The binder covered a patch on a YcgL domain-containing protein, BN874_830011 from Gammaproteobacteria, where strands bearing aliphatic and aromatic side chains were bordered by loops rich in charged residues.

Target sequence: MQCAIYKSRRKQDTYLYLATKDDFSHIPDPLLKLIGEPVHVMDLDLSPERKLAREDVAEVLRNLRERGWHLQMPRQDDPLAIRH

Starting design, a helical minibinder of 75 residues: SEEEEEEEEEIERLYDKVEAIYNILSIESLTKKELKKFIKLIKKLLKKNISKEIRRFLESILKELENELYFRELQ

In silico complex, binder last:
């Protein structure tokens, strides 16, 4: 499954996955305000066999199929999330 | 100047891409082709005029990637 990935300008290490590139229409307004104006950073072909660094790929695929987006937030105790 | 702004924008774009790859994909799940491509991207960015903090971060990632590639070649 292809998805487009965007970086939050307001929240460090926060990424938005979209099932349809540039289609922000399914994202709740409070969430868009939280993450700011996102910047496209990469496209990715996801499959159940792909391992993601911080996310469960099955959950990401389910969210993309069911609502069209997935939000990756840094874990609070993740040292890599705060070292930039 | 216009040239300095274009360079800074390119650095920002490259850095955002490196940061995204590192935060999204598990290094162990990358193919050998993807590993080599990611290493090349980081080396390109290391040639730019970047801060000492960014350089240390990129060098750390580069070391992780080169170690993974080396480990796979031993198999």
């Amino acid at each position: 499954m292809q998805c487009a990935i965007y970086k939050s300008r307001r929240k460090q290490d926060t990424y938005l996955y979209l099932a349809t590139k540039d289609d922000f229409s399914h994202i709740p307004d409070p969430l868009l305000k939280l993450i700011g104006e996102p910047v496209h950073v990469m496209d990715l072909d996801l499959s159940p066999e792909r391992k993601l660094a911080r996310e469960d790929v099955a959950e990401v695929l389910r969210n993309l199929r069911e609502r069209g987006w997935h939000l990756q937030m840094p874990r609070q105790d993740d040292p890599l999330a705060i070292r930039h | 100047s216009e040239e300095e702004e274009e360079e800074e924008e390119e650095i920002e774009r490259l850095y955002d891409k490196v940061e995204a790859i590192y935060n999204i994909l598990s290094i162990e799940s990358l193919t050998k082709k993807e590993l080599k491509k990611f290493i090349k991207l980081i080396k390109k960015l290391l040639k730019k005029n970047i801060s000492k903090e960014i350089r240390r971060f990129l060098e750390s990632i580069l070391k992780e990637l080169e170690n993974e590639l080396y480990f796979r070649e031993l198999q």

All structures and binding outcomes described here were computed, not measured.

At the start, A20, I21 and I24 of the binder's first helix lay against the target's strands, while D16 and E19 paired with target K7. The binder's following loop ran past target R50 and K51, and E34 of its second helix formed a salt bridge with R50. Each trial was made on the running best, initially this design.

## Trial 1: Y22→R, E34→N and E53→Q

The predicted outcome of Y22→R, E34→N and E53→Q was a large loss of binding. Binder positions 22 and 53 had only grazed the target, whereas replacing E34 with uncharged asparagine removed the salt bridge to target R50. Binder I21 also left target M42, and S26 lost its backbone hydrogen bond with target K51. The missing bridge was a plausible cause, although it was not isolated.

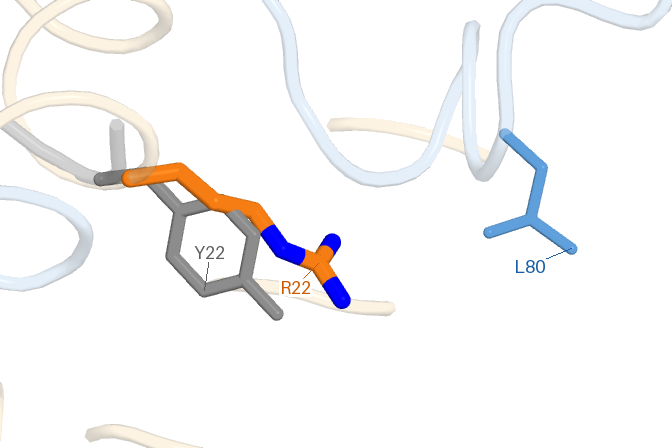
Y22→R near target L80, with the old side chain in gray, the new one in orange and the target in blue. Only one of the repeated predictions is pictured each time, with dashes for its possible hydrogen bonds; some don't hold up in repeat predictions, and the text doesn't count them.

## Trial 2: S29→E

Introduced into the binder's loop, S29→E was a predicted setback for binding. Serine had hydrogen-bonded to the backbone of target K51; glutamate only rested against that residue. Binder S26 lost its hold on K51, and I24 parted from target Y17, suggesting that the longer side chain unsettled the loop despite the positive charge nearby.

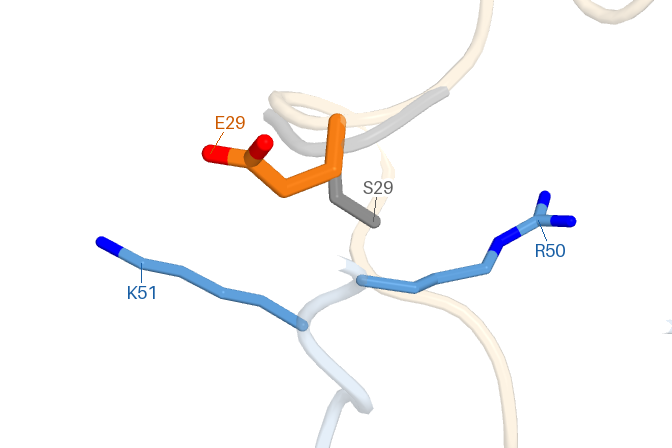
S29→E beside target R50 and K51.

## Trial 3: L25→I and S26→A

With L25→I and S26→A in the loop, computed affinity increased relative to the running best. I25 kept leucine's contact with target L44 but gave up R50. A26 retained serine's packing and backbone hydrogen bond with target K51 and also reached L52. A methyl group may have suited that nonpolar neighbour better than a hydroxyl, but either edit could have supplied the gain. Both were carried forward.

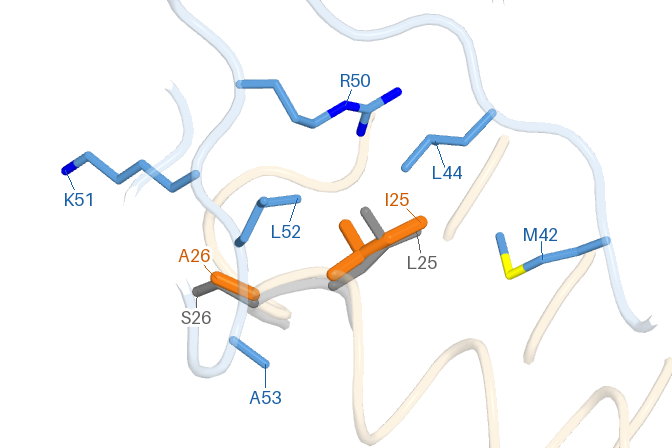
L25→I and S26→A with target L44, R50, K51 and L52.

## Trial 4: I24→V and L30→H

Together, I24→V and L30→H were about neutral for modelled binding, and neither was kept. Like isoleucine, V24 nestled against target I5, Y15 and Y17 and bonded to the backbone of A53. It also met target M42 as binder I21 withdrew from it. Binder position 30 only brushed target R50, before and after. The hydrophobic site apparently accepted a smaller branched residue.

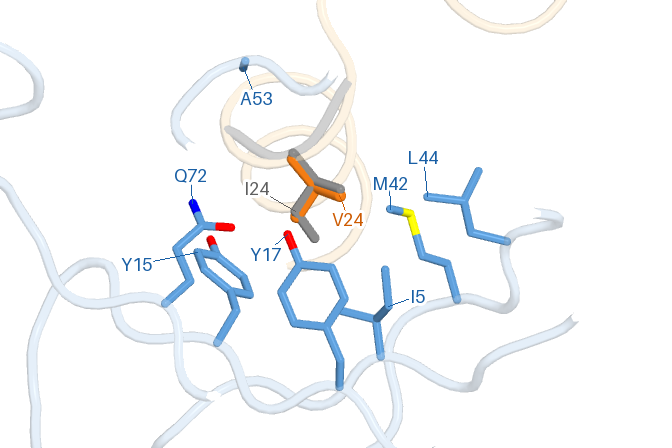
I24→V among target I5, Y15, Y17 and M42.

## Trial 5: S29→G

Once S29→G was made, the running best was predicted to be outperformed, and the edit was carried forward. Glycine kept the hydrogen bond from its backbone to target R50 but lost serine's contacts with target K51, while binder A26 left target L52. These contacts did not explain the gain. Glycine permits backbone angles that strain other residues, so it may have relaxed the loop.

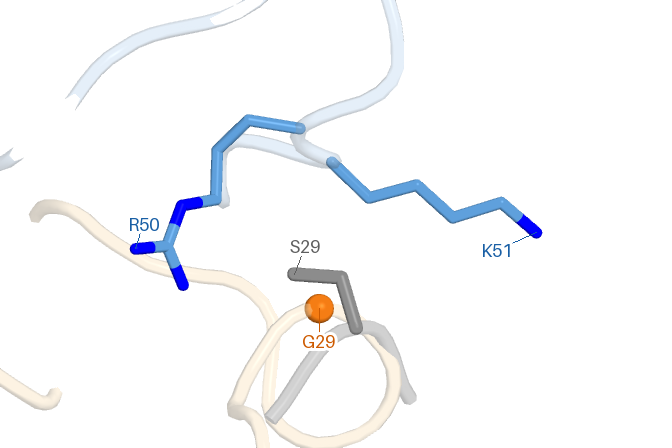
S29→G beside target R50 and K51.

## Trial 6: I24→W

In the I24→W variant, predicted binding was much weaker than in the running best. The backbone bond with target A53 survived, but packing against I5, Y15 and Y17 disappeared. Binder A20 lost target V41, and binder N23 lost target Y15 and Q72. The indole ring was probably too large for the site and displaced the helix; new contacts, such as binder K17 against target V41, did not compensate.

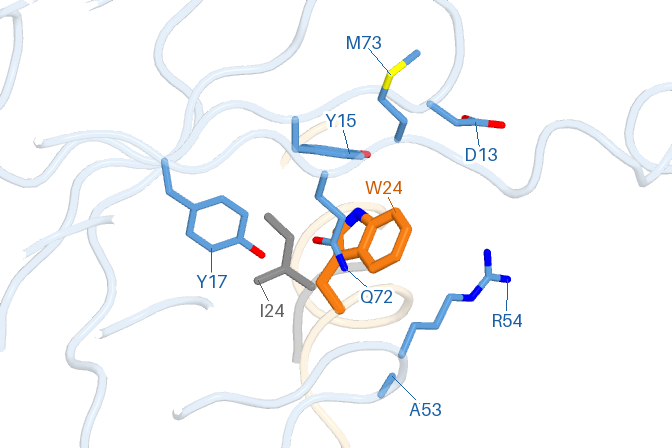
I24→W with target Y15, Y17, A53 and Q72.

## Trial 7: I24→T, I25→P and G29→S

The computed result of I24→T, I25→P and G29→S was a large loss of binding. Yet T24 preserved isoleucine's contacts, P25 touched target M42 as well as L44, and S29 traded the backbone bond to target R50 for packing there and contacts with K51. The contacts gave no clear explanation. Undoing the favorable glycine probably contributed, and proline may have constrained the loop further.

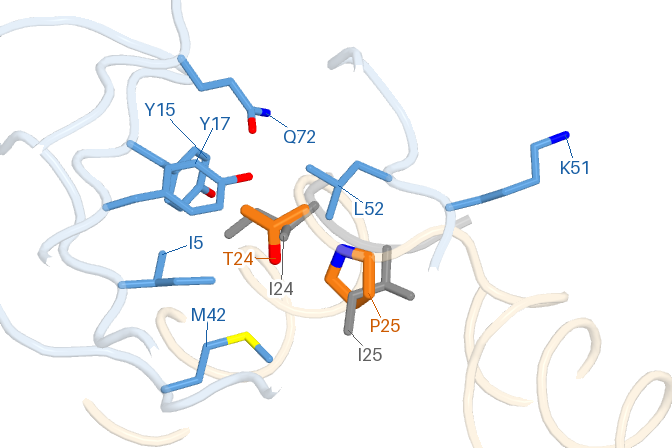
I24→T and I25→P with target I5, Y15, Y17 and M42.

## Trial 8: K17→I, N23→T and I25→M

In this binder, K17→I, N23→T and I25→M set predicted binding back. Binder position 17 remained at the fringe of target V41. T23 still lay against target Y15 but lost the backbone hydrogen bond to Q72. M25 reached beyond target L44 to R50, while binder G29 lost its bond to that arginine. The lost hydrogen bonds may have outweighed the added packing.

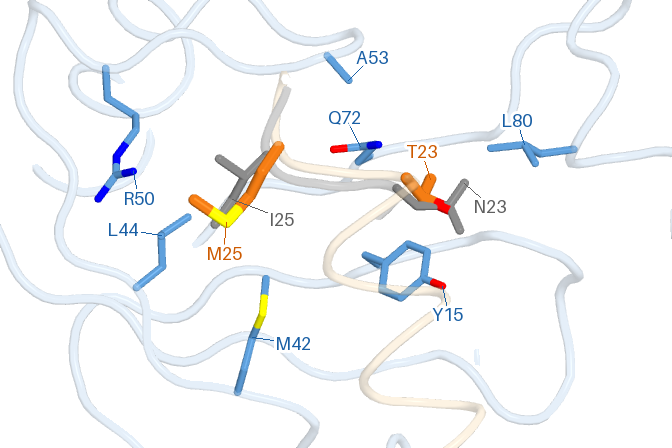
N23→T and I25→M with target Y15, L44, R50 and Q72.

## Trial 9: I25→V and E34→Y

With I25→V and E34→Y, modelled affinity fell far below that of the running best. Valine maintained isoleucine's contact with target L44, but Y34 found no lasting partner. Target R50 lost both its salt bridge and its hydrogen bond with the backbone of binder G29. As in trial 1, suspicion fell on removal of the glutamate, though the accompanying edit could not be cleared.

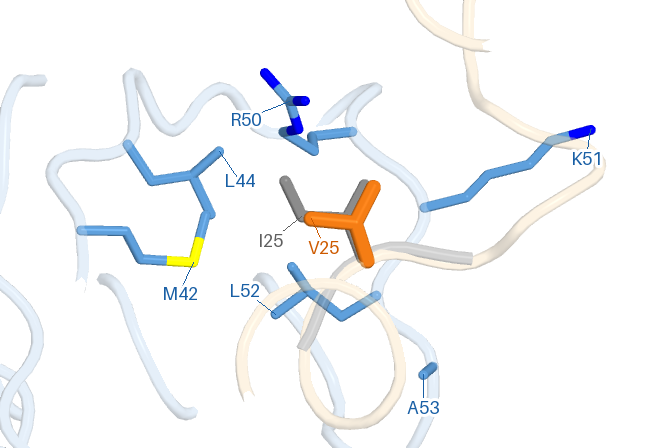
I25→V near target M42, L44 and R50.

## Trial 10: E19→R, E28→N and E73→L

The combination of E19→R, E28→N and E73→L was favorable for predicted binding, and all three were carried forward. E19 had paired with target K7 but sat near the like charge of D13. R19 instead formed a salt bridge with D13 and hydrogen-bonded to the backbone of target L80. The backbones of binder R19 and A20 bonded to target Y15, and binder N23 also engaged D13. Binder positions 28 and 73 made little or no contact, so the charge reversal was the likeliest, though unproven, source of the gain.

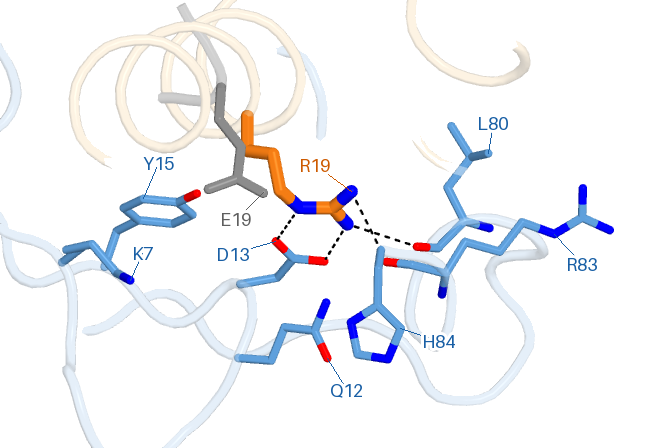
E19→R among target K7, D13, Y15 and L80.

## Trial 11: E34→D and I54→V

When E34→D and I54→V were made, the running best remained the better predicted binder. Binder position 54 had no stable target contact in either form. D34 kept the negative charge but lost the salt bridge to target R50; binder G29 also let go of R50, and I21 of target M42. Aspartate, one methylene shorter than glutamate, apparently lacked the reach.

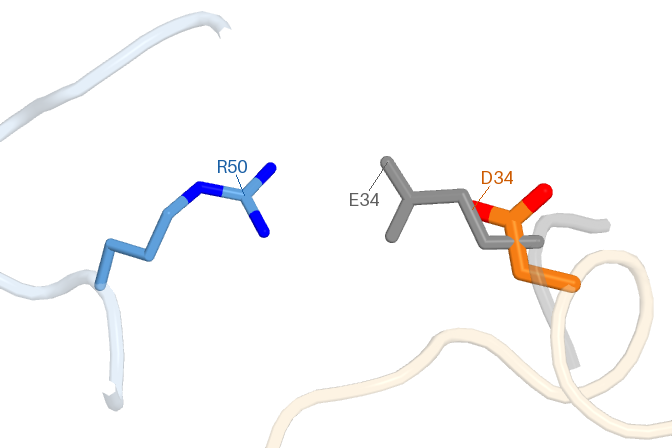
E34→D near target R50.

## Trial 12: R19→N

In the R19→N variant, computed binding was about as strong as in the running best, which kept its arginine. Asparagine hydrogen-bonded to target D13 and Y15 without the salt bridge or the bond to L80, and binder N23 lost touch with D13. This suggested that position 19 needed no positive charge, and that a neutral polar partner for D13 could suffice.

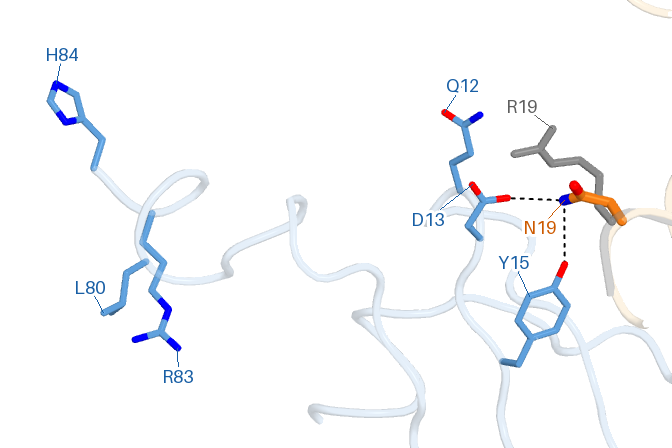
R19→N with target D13, Y15 and L80.

## Trial 13: E3→P and I24→T

The outcome of E3→P and I24→T was no real change in predicted binding, and neither was adopted. Binder position 3 stayed out of the interface. T24 kept isoleucine's contacts with target I5, Y15 and A53 and added Y17, which I24 no longer packed against in this running best. Threonine's branched shape seemed adequate, making it a less likely cause of the loss in trial 7.

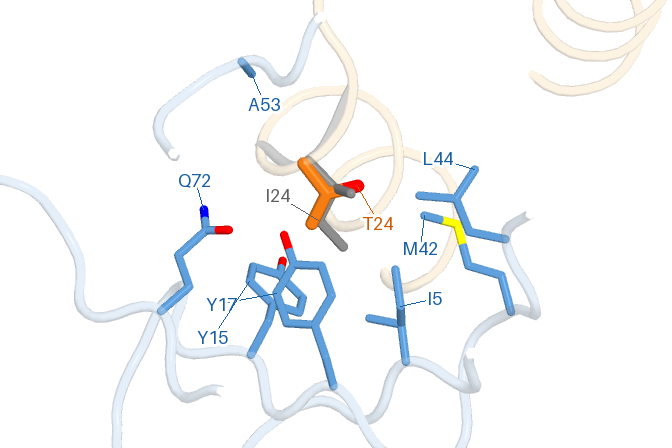
I24→T among target I5, Y15, Y17 and A53.

## Trial 14: Y22→R and A26→G

Introduced together, Y22→R and A26→G were a setback for modelled binding. By this stage binder Y22 rested against target L80, a contact that arginine lost. G26 gave up alanine's packing and backbone bond with target K51, although binder I25 gained a backbone bond with target A53. The backbones of binder R19 and A20 also released target Y15. Losing either the ring or the methyl group could have mattered.

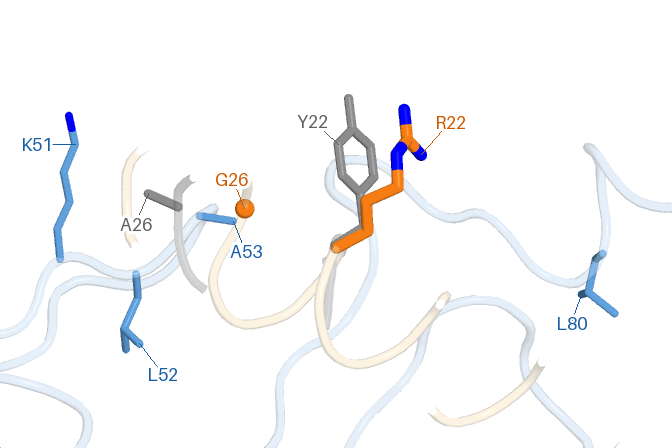
A26→G and Y22→R with target K51, L52, A53 and L80.

## Trial 15: R19→Y and I25→W

With R19→Y and I25→W, expected affinity decreased relative to the running best. Y19 touched and hydrogen-bonded to target D13 but lacked arginine's salt bridge and its bonds to Y15 and L80. W25 spread from target L44 onto L46, R50 and L52, while binder A20 lost its bond to Y15 and N23 left D13. The bulky rings may have shifted the helix, so broader packing brought no net benefit.

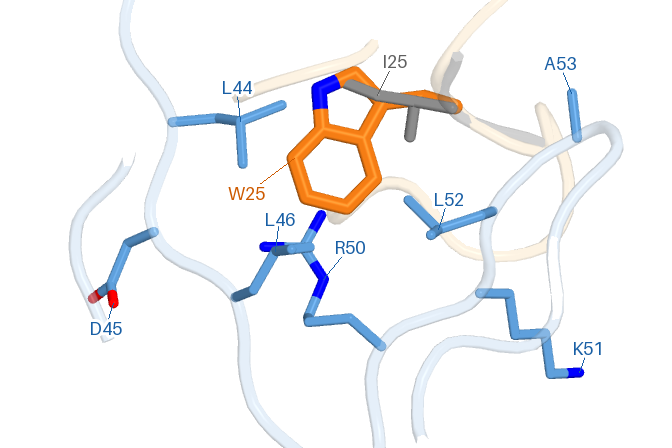
I25→W with target L44, L46, R50 and L52.

## Trial 16: N23→K and A26→W

The pair N23→K and A26→W was unfavorable for computed binding. Asparagine had hydrogen-bonded to both D13 and R54 of the target. Lysine formed a salt bridge with the former but brought a positive charge close to the latter. W26 merely preserved alanine's contacts with target K51, and binder R19 lost its bond to target Y15. A neutral amide plausibly fitted better between opposite charges, though tryptophan may also have carried a cost.

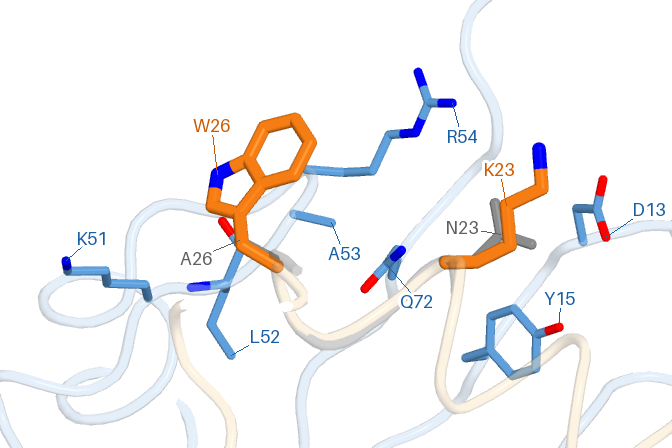
N23→K and A26→W with target D13, K51 and R54.

## Trial 17: D16→W and A26→E

After D16→W and A26→E, the running best was still predicted to be the better binder. W16 leaned on target K7 and H84 but could not reproduce aspartate's salt bridge with K7. E26 kept alanine's contacts without forming a salt bridge to target K51. The backbone bonds from binder R19 and A20 to target Y15 also vanished, and these, with the lost charge pair, may have accounted for the decline.

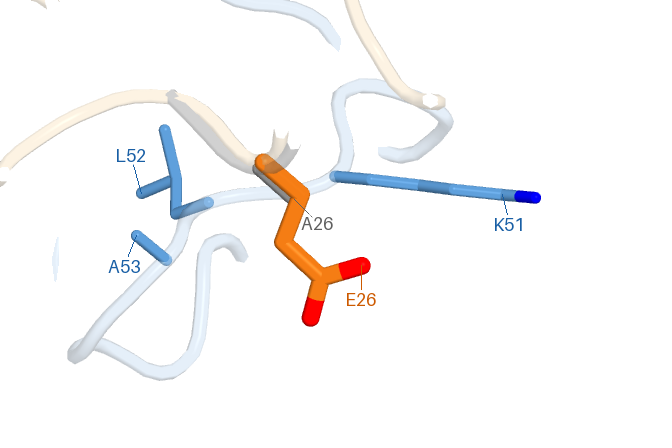
A26→E beside target K51, L52 and A53.

## Trial 18: E12→Q, I21→A and I24→T

In the variant with E12→Q, I21→A and I24→T, predicted binding roughly matched the running best, and the edits were not kept. Binder position 12 remained outside the interface, A21 scarcely reached target M42 where isoleucine had packed, and T24 again added target Y17. Hydrogen bonds to target Y15 and D13 were lost, but binder K17 bonded to the backbone of target V41 and A26 met target L52. These changes may have offset one another.

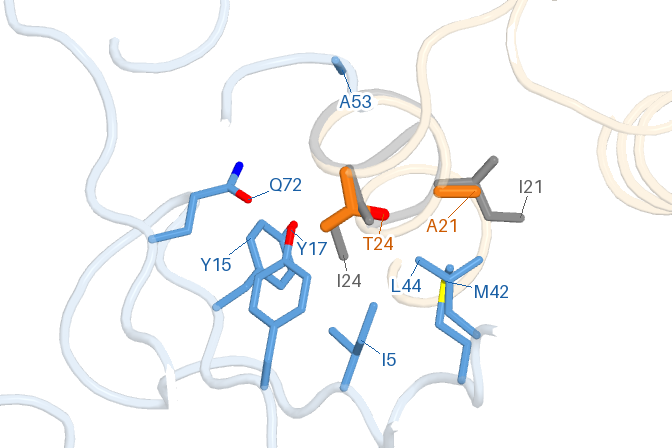
I24→T and I21→A with target I5, Y15, Y17 and M42.

## The final design and the target's preferences

The overall best was the design from trial 10, which carried E19→R, L25→I, S26→A, E28→N, S29→G and E73→L. It was predicted to bind far better than the start, and its interface was modelled with confidence.

Final sequence: SEEEEEEEEEIERLYDKVRAIYNIIAINGLTKKELKKFIKLIKKLLKKNISKEIRRFLESILKELENELYFRLLQ

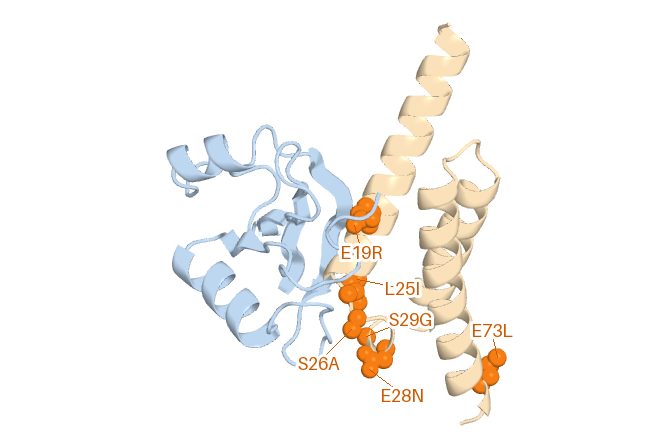
The whole final complex, with the target in pale blue, the binder in pale orange and the side chains that differ from the start as orange spheres.

At the hydrophobic centre, the predictions favored a compact branched residue at binder position 24 against target I5 and Y15. Isoleucine, valine and threonine were accommodated, whereas tryptophan was strongly disfavored. Around it, binder A20 and I21 covered target V41 and M42, and binder Y22 and F57 met target L80. In the binder's loop, the favored combination was isoleucine at 25 against target L44, alanine at 26 along target K51, and glycine at 29.

At the charged rim, the predictions favored arginine or asparagine at binder position 19 facing target D13. Judged from combined edits, they also favored keeping binder D16 for target K7, neutral N23 between target D13 and R54, and the full length and charge of E34 for target R50. The changes to avoid were those that accompanied predicted losses: breaking the salt bridges at 16 or 34, placing glutamate at 29, and putting proline at 25 or bulky rings at 24 to 26.